Researcher: The target is primosomal replication protein N from Pseudomonadota: MNCITLSGKLVERKALRYTPAGVAVSEGWLQHSSSQIESGVERLVEVEIAVVALGENARWLQAAPLGGAVKLTGFLAAKSRNSKAPVLHVNTLEFLEGNENGSILQEEG

The starting nanobody, numbered sequentially rather than by an antibody scheme, is: DVQLVESGGGLVQPGGSLRLSCAASESIVRKYPMAWYRQGPGEQRELVAVINLDGFTAYADSVKGRFTISRDNAKNMVYLLMSNLRPEDTAVYYCNRVGRGPWGQGTQVTVSS

This is the structural model for those sequences.
């Protein structure tokens, strides 16, 4: 089983590109922050992970606002053959509702 | 509280066209990426089209080339121009900020001969 669900803010995104077969590719970085219980103790967890999306999901990822909250499902794969750096390959992407601190532009009214 | 009023749905023959409109109760259209979603009978709501703040548009594969999303920030309106409609486009259509509730009542689009 290689199935990851992770939510976070889309903090970086490369320009949309296409494979020779015409499949859209979008790459970015997801910044996750949460409070977790580990051995009965609450701790703040922060992590940033590379993400890649193809096809329809690439276009959704490209449309997402930077700093916007998303929930991704997918699988982990190595960045390259001899790398320990994981990349999250997106199977589904859901835009999450923002809050005052989230992906919402805070311009003034 | 945000309120969204979708309109412009109706009964149309295959190959026909419709233009959906979305009026928002607050000045959200210029502040957020906006989207159209649709929900067929017994199905989950699916994302159909998005327009972000810099004008980038994206579409579900099932409607790409047939649907066009646009917005009018001054009127706080979002539009969906649908052409070459097919029976599988039959659904209730909703507009909203990307990934956000609450939802309006939607507007029914029915494509039938």
């Amino acid at each position: 089983m290689n199935c990851i669900t992770l939510s976070g803010k889309l903090v970086e995104r490369k320009a949309l590109r296409y494979t020779p077969a015409g499949v859209a590719v979008s790459e970015g970085w997801l910044q996750h922050s949460s409070s977790q219980i580990e051995s009965g103790v609450e701790r703040l967890v922060e992590v940033e992970i590379a993400v890649v999306a193809l096809g329809e999901n690439a276009r959704w990822l490209q449309a997402a606002p930077l700093g916007g909250a998303v929930k991704l499902t997918g699988f982990l794969a190595a960045k390259s053959r001899n790398s320990k750096a994981p990349v999250l390959h997106v199977n589904t992407l859901e835009f999450l509702e923002g809050n005052e601190n989230g992906s919402i532009l805070q311009e003034e009214g | 509280d945000v309120q969204l009023v979708e309109s412009g749905g109706g009964l149309v023959q295959p190959g026909g066209s419709l233009r959906l409109s979305c009026a928002a109760s607050e000045s959200i259209v210029r502040k957020y990426p906006m989207a159209w979603y649709r929900q067929g009978p017994g199905e989950q709501r699916e994302l159909v089209a998005v327009i972000n703040l810099d004008g980038f548009t994206a579409y579900a594969d099932s409607v790409k080339g047939r649907f066009t999303i646009s917005r009018d920030n001054a009127k706080n309106m979002v539009y969906l121009l649908m052409s070459n409609l097919r029976p599988e486009d039959t659904a209730v259509y909703y507009c909203n900020r990307v990934g956000r509730g609450p939802w309006g009542q939607g507007t029914q689009v029915t494509v039938s001969s």

Where does it sit?

Modeller: On the target's helical stretch from Glu56 to Ala63, nearby Pro65, and the strand and loop around Phe95 and Glu97. All structures and outcomes here are computed, with each effect judged by comparing predicted interfaces rather than by measurement.

Researcher: What does V50G do in the binder's CDR2?

Modeller: It is predicted to destabilize the complex severely. Val50 rests against the target's Trp60 and Ala63, and the mutant has no reliable placement. Glycine probably leaves a hollow in this hydrophobic contact.

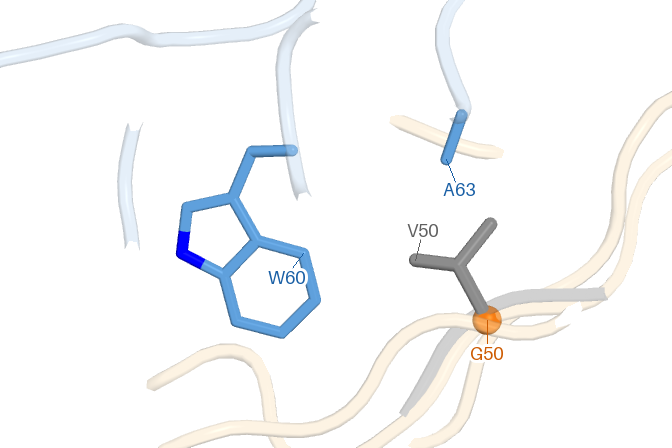
V50G overlaid on the parent pose near target Trp60 and Ala63, with the old side chain gray, the new residue orange and the target blue. These views use one predicted model apiece and draw its polar contacts as dashes; only those that persist from model to model count as bonds in the text.

Researcher: And V98D, in CDR3?

Modeller: That mutant is far inferior by the score. Val98 lies against target Phe95, whereas aspartate yields no trustworthy pose. Burying a charge against an aromatic ring is likely costly.

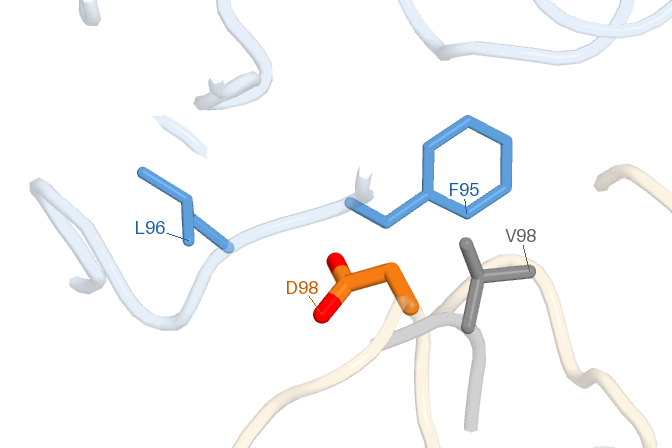
V98D beside target Phe95 and Leu96.

Researcher: What about F56I, in CDR2?

Modeller: It is predicted to be harmless, with no real gain. Phe56 contacts the target's Gln62 and Ala63; isoleucine meets Leu16, Arg59 and Gln62 in a shifted pose. Binder Lys64 gains a salt bridge to target Glu56 while binder Asp61 loses its hydrogen bond there, so the changes may cancel. The parent sequence stays.

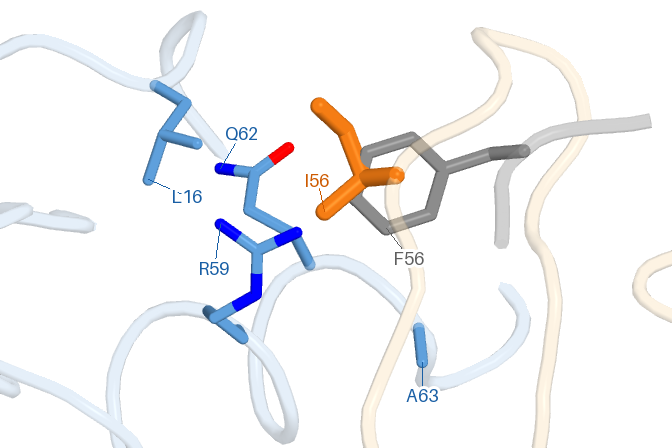
F56I among target Leu16, Arg59, Gln62 and Ala63.

Researcher: Suppose V50A comes with G99L in CDR3?

Modeller: The pair is predicted to diminish binding. No dependable pose emerges. Alanine offers the target's Trp60 less surface than valine, and leucine adds bulk where Gly99 only grazes target Phe95 and Leu96. Either could be responsible.

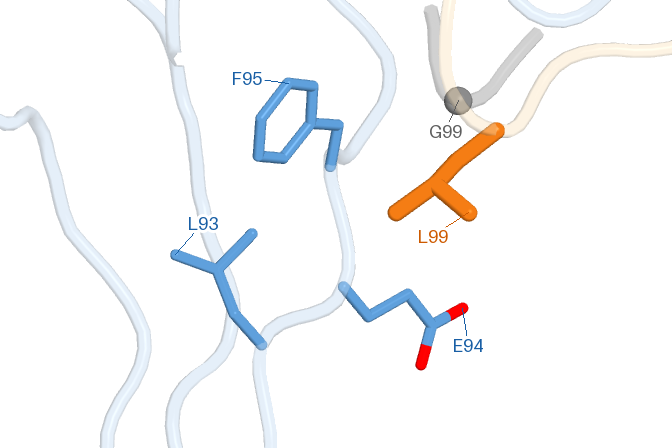
G99L near target Leu93, Glu94 and Phe95.

Researcher: How does P33T fare in CDR1?

Modeller: It is superior by the score and becomes the parent sequence. Pro33 sits against target Pro65, while threonine only brushes Pro65 and Ala63. Elsewhere, binder Lys64 settles against target Arg59, and binder Gly101 gains a backbone hydrogen bond to target Glu97. The benefit may therefore be indirect, perhaps from a less constrained backbone.

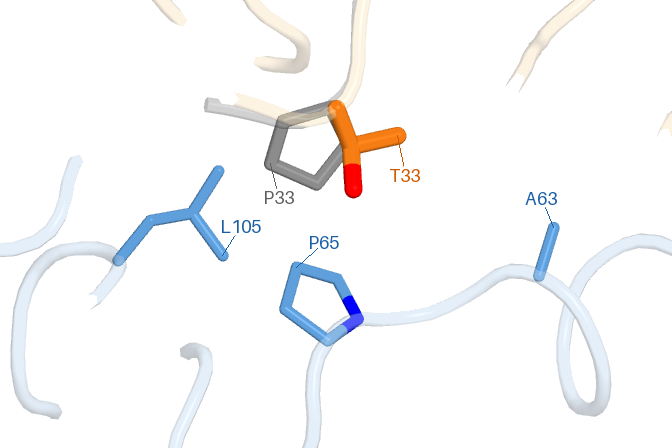
P33T near target Ala63 and Pro65.

Researcher: What happens with G99N?

Modeller: The swap is predicted to be harmful. Asparagine hydrogen-bonds to the target backbone at Ala69 and Leu96 and leans on Phe95 and Leu96. However, the backbone bonds from binder Gly99 and Gly101 to target Glu97 both disappear, apparently a poor exchange.

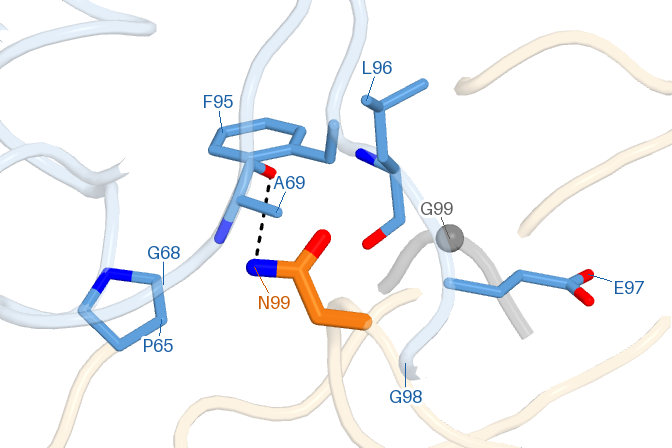
G99N amid target Ala69, Phe95, Leu96 and Glu97.

Researcher: And R30S and K31W in CDR1, with R100Q in CDR3?

Modeller: Together they are predicted to destabilize the complex. Position 30 makes no lasting contact either way, and tryptophan loses Lys31's faint touch on target Glu107. Arg100 lies against target Glu97, but glutamine merely skims Glu97 and Gly98. Removing positive charge near glutamates may hurt, though no swap is isolated.

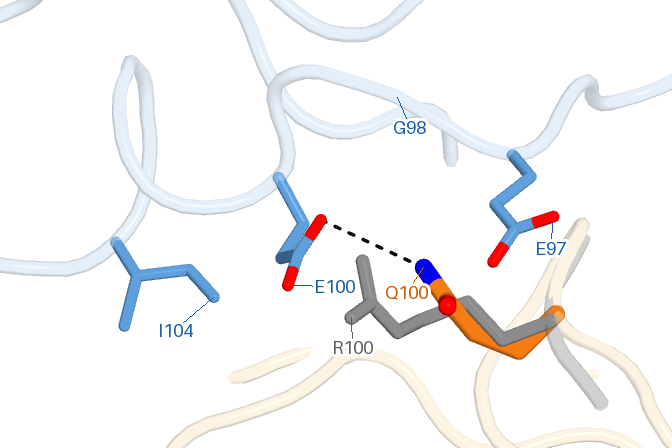
R100Q near target Glu97 and Gly98.

Researcher: What does N52V do in CDR2?

Modeller: It is predicted to diminish binding sharply. Asn52 lightly touches the target's Gln62 and Ala63, and valine presses on Ala63. Binder Tyr59 gains a backbone bond to target Arg59, while binder Gly99 loses its bond to Glu97. These contacts hardly explain so large a drop.

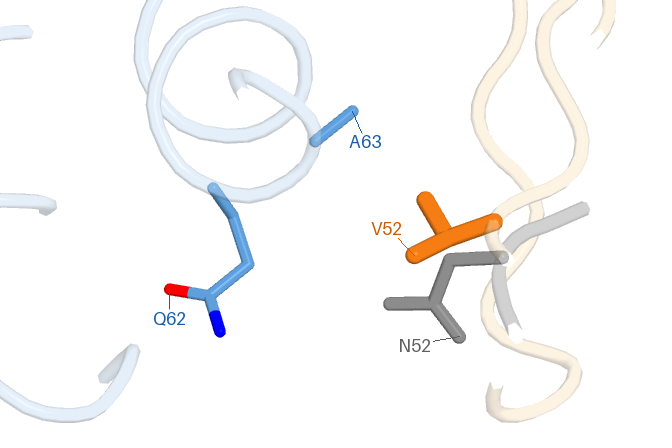
N52V beside target Gln62 and Ala63.

Researcher: How about K31S and Y32V, with Y59F in CDR2?

Modeller: This mutant is inferior by the score. Serine loses the faint contact with target Glu107, position 32 stays off the target, and phenylalanine, like Tyr59, only skims the helix. The pose moves, bringing binder Val50 onto target Phe95 but costing Phe56 its contact with target Leu16 and Gly101 its bond to Glu97. The blame cannot be assigned.

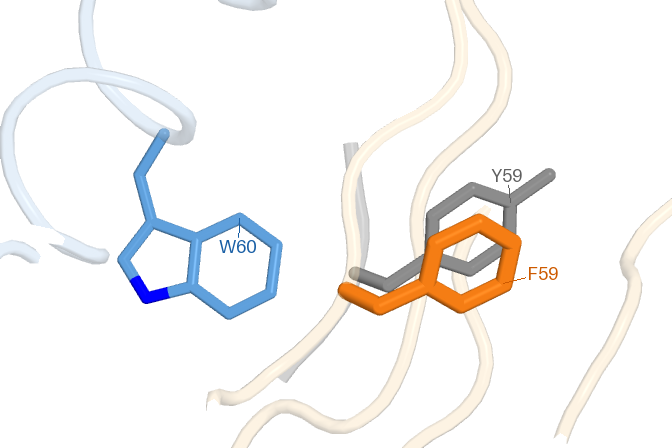
Y59F near target Trp60.

Researcher: What if T33F, N52I and V98I come together?

Modeller: They are predicted to be very harmful. Thr33 and Asn52 lightly touch the target around Ala63, and Val98 rests on Phe95, but the mutant finds no credible pose. Crowding is plausible, and position 52 again loses its polar side chain.

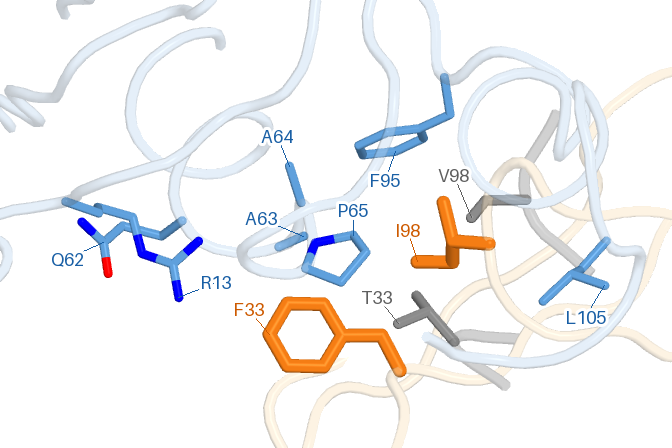
T33F and V98I near target Ala63, Pro65 and Phe95.

Researcher: And G99N with G101F and P102S, all in CDR3?

Modeller: The trio is predicted to boost binding greatly and becomes the parent sequence. Asn99 trades glycine's bond to target Glu97 for hydrogen bonds to the backbone of Ala69, Leu96 and Gly98, and touches Gly68. Phe101 keeps its backbone bond to Glu97 and spreads its ring over Phe95, Leu96 and Glu97. Position 102 stays out of contact. Since G99N alone is unfavorable, the gain seems to need at least one of its companions.

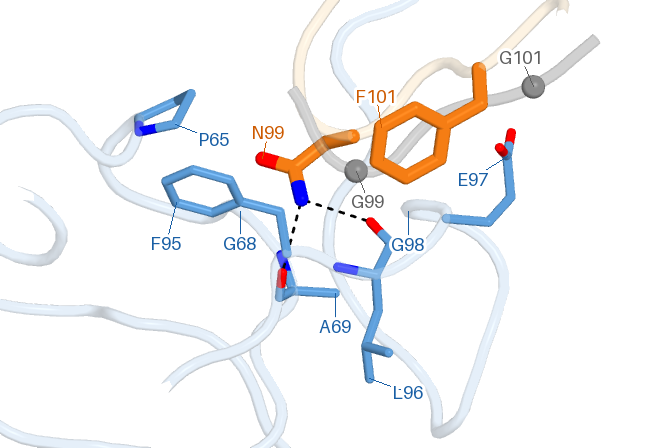
G99N and G101F near target Ala69 and Phe95 to Gly98, with the old binder overlaid on the new pose.

Researcher: What does F101I do?

Modeller: By the score, it is far inferior. Isoleucine retains neither the ring's contacts with target Phe95, Leu96 and Glu97 nor the backbone bond, and the binder shifts. Hydrophobicity alone seems insufficient; the flat ring's shape and reach probably matter.

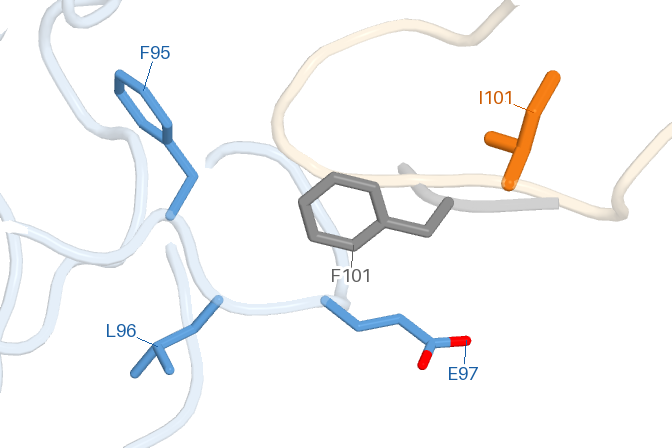
F101I near target Phe95, Leu96 and Glu97.

Researcher: And T33A with F101G?

Modeller: They are predicted to destabilize the complex strongly. Alanine loses the contact Thr33 now makes with target Pro65, and glycine loses all of Phe101's contacts. The pose shifts, and new salt bridges to target Arg59 and Glu94 do not compensate. This fits the ring's importance, though T33A may contribute.

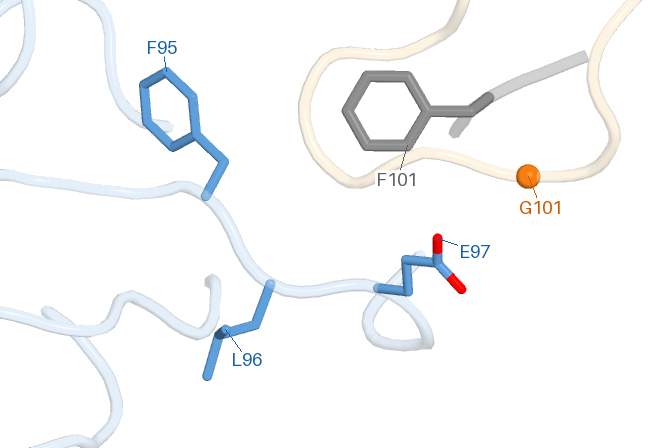
F101G near target Phe95, Leu96 and Glu97.

Researcher: What about R30S with Y32A?

Modeller: The pair is predicted to be helpful and joins the parent sequence. Neither position holds a steady target contact before or after, although binder Ala60 regains contact with target Trp60. The contacts leave the gain largely unexplained, and neither swap can be credited alone.

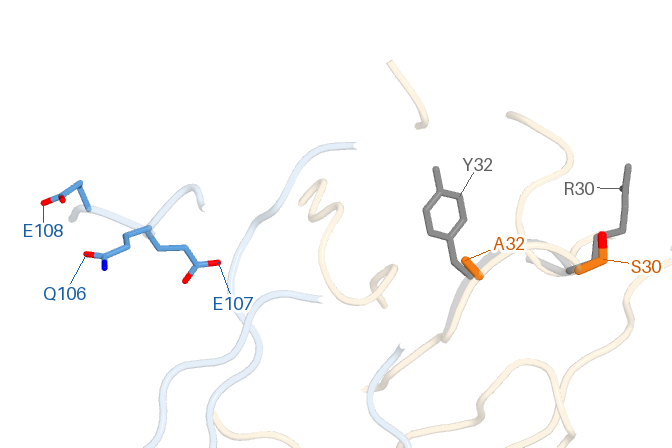
R30S and Y32A with target Gln106, Glu107 and Glu108.

Researcher: How do F56Y and Y59F fare?

Modeller: The score shows essentially no change, so the parent sequence stands. Tyr56 keeps phenylalanine's contacts with target Leu16, Gln62 and Ala63 but drops Arg59. Binder residue 59 goes from skimming the helix to making a backbone bond with Arg59. Moving the hydroxyl between these positions seems tolerated.

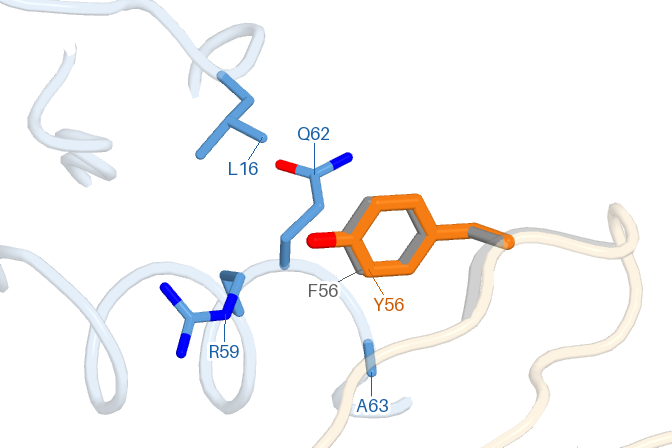
F56Y among target Leu16, Arg59, Gln62 and Ala63.

Researcher: And N52L with A58N, both in CDR2?

Modeller: Binding is predicted to diminish greatly, and no convincing pose remains. Leucine replaces the asparagine bordering target Gln62 and Ala63. Ala58 nestles against target Arg59 and Trp60, where a larger, polar side chain may not fit. The two effects cannot be separated.

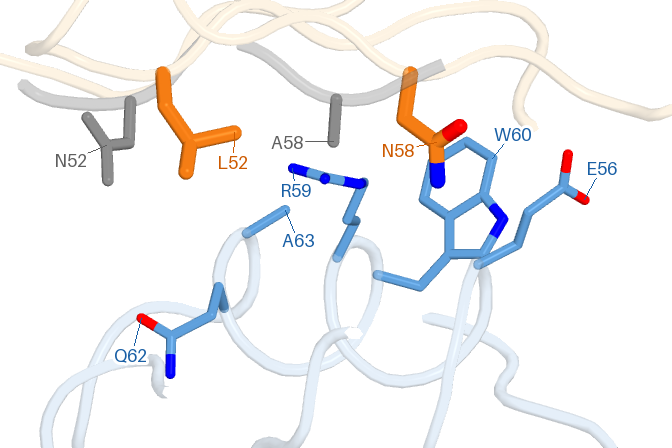
N52L and A58N near target Arg59, Trp60, Gln62 and Ala63.

Researcher: Which design is best overall?

Modeller: The one carrying R30S, Y32A, P33T, G99N, G101F and P102S, which is far superior to the start by the score and has a confidently predicted interface: DVQLVESGGGLVQPGGSLRLSCAASESIVSKATMAWYRQGPGEQRELVAVINLDGFTAYADSVKGRFTISRDNAKNMVYLLMSNLRPEDTAVYYCNRVNRFSWGQGTQVTVSS

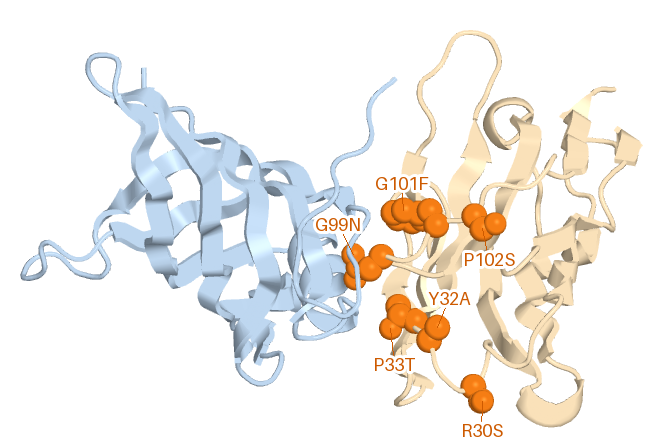
The final complex, with the target pale blue, the binder pale orange and the changed side chains as orange spheres.

Researcher: So what does this target want?

Modeller: The predictions favor nonpolar cover for its Trp60, Ala63 and Phe95, supplied by binder Leu47, Val50, Ala58 and Val98. They favor an aromatic ring at binder position 101 over target Phe95 to Glu97 and, in that company, Asn99 hydrogen-bonding to the target backbone. Binder Asp61 pairs with target Arg59, though no swap tests it.

In CDR1, threonine is preferred to proline at 33, and small residues at 30 and 32 help as a pair. Position 56 accepts phenylalanine, isoleucine or tyrosine in the settings tried. The predictions argue against shrinking Val50, putting aspartate at 98, giving up the ring at 101, or replacing Asn52 with a branched hydrophobic residue.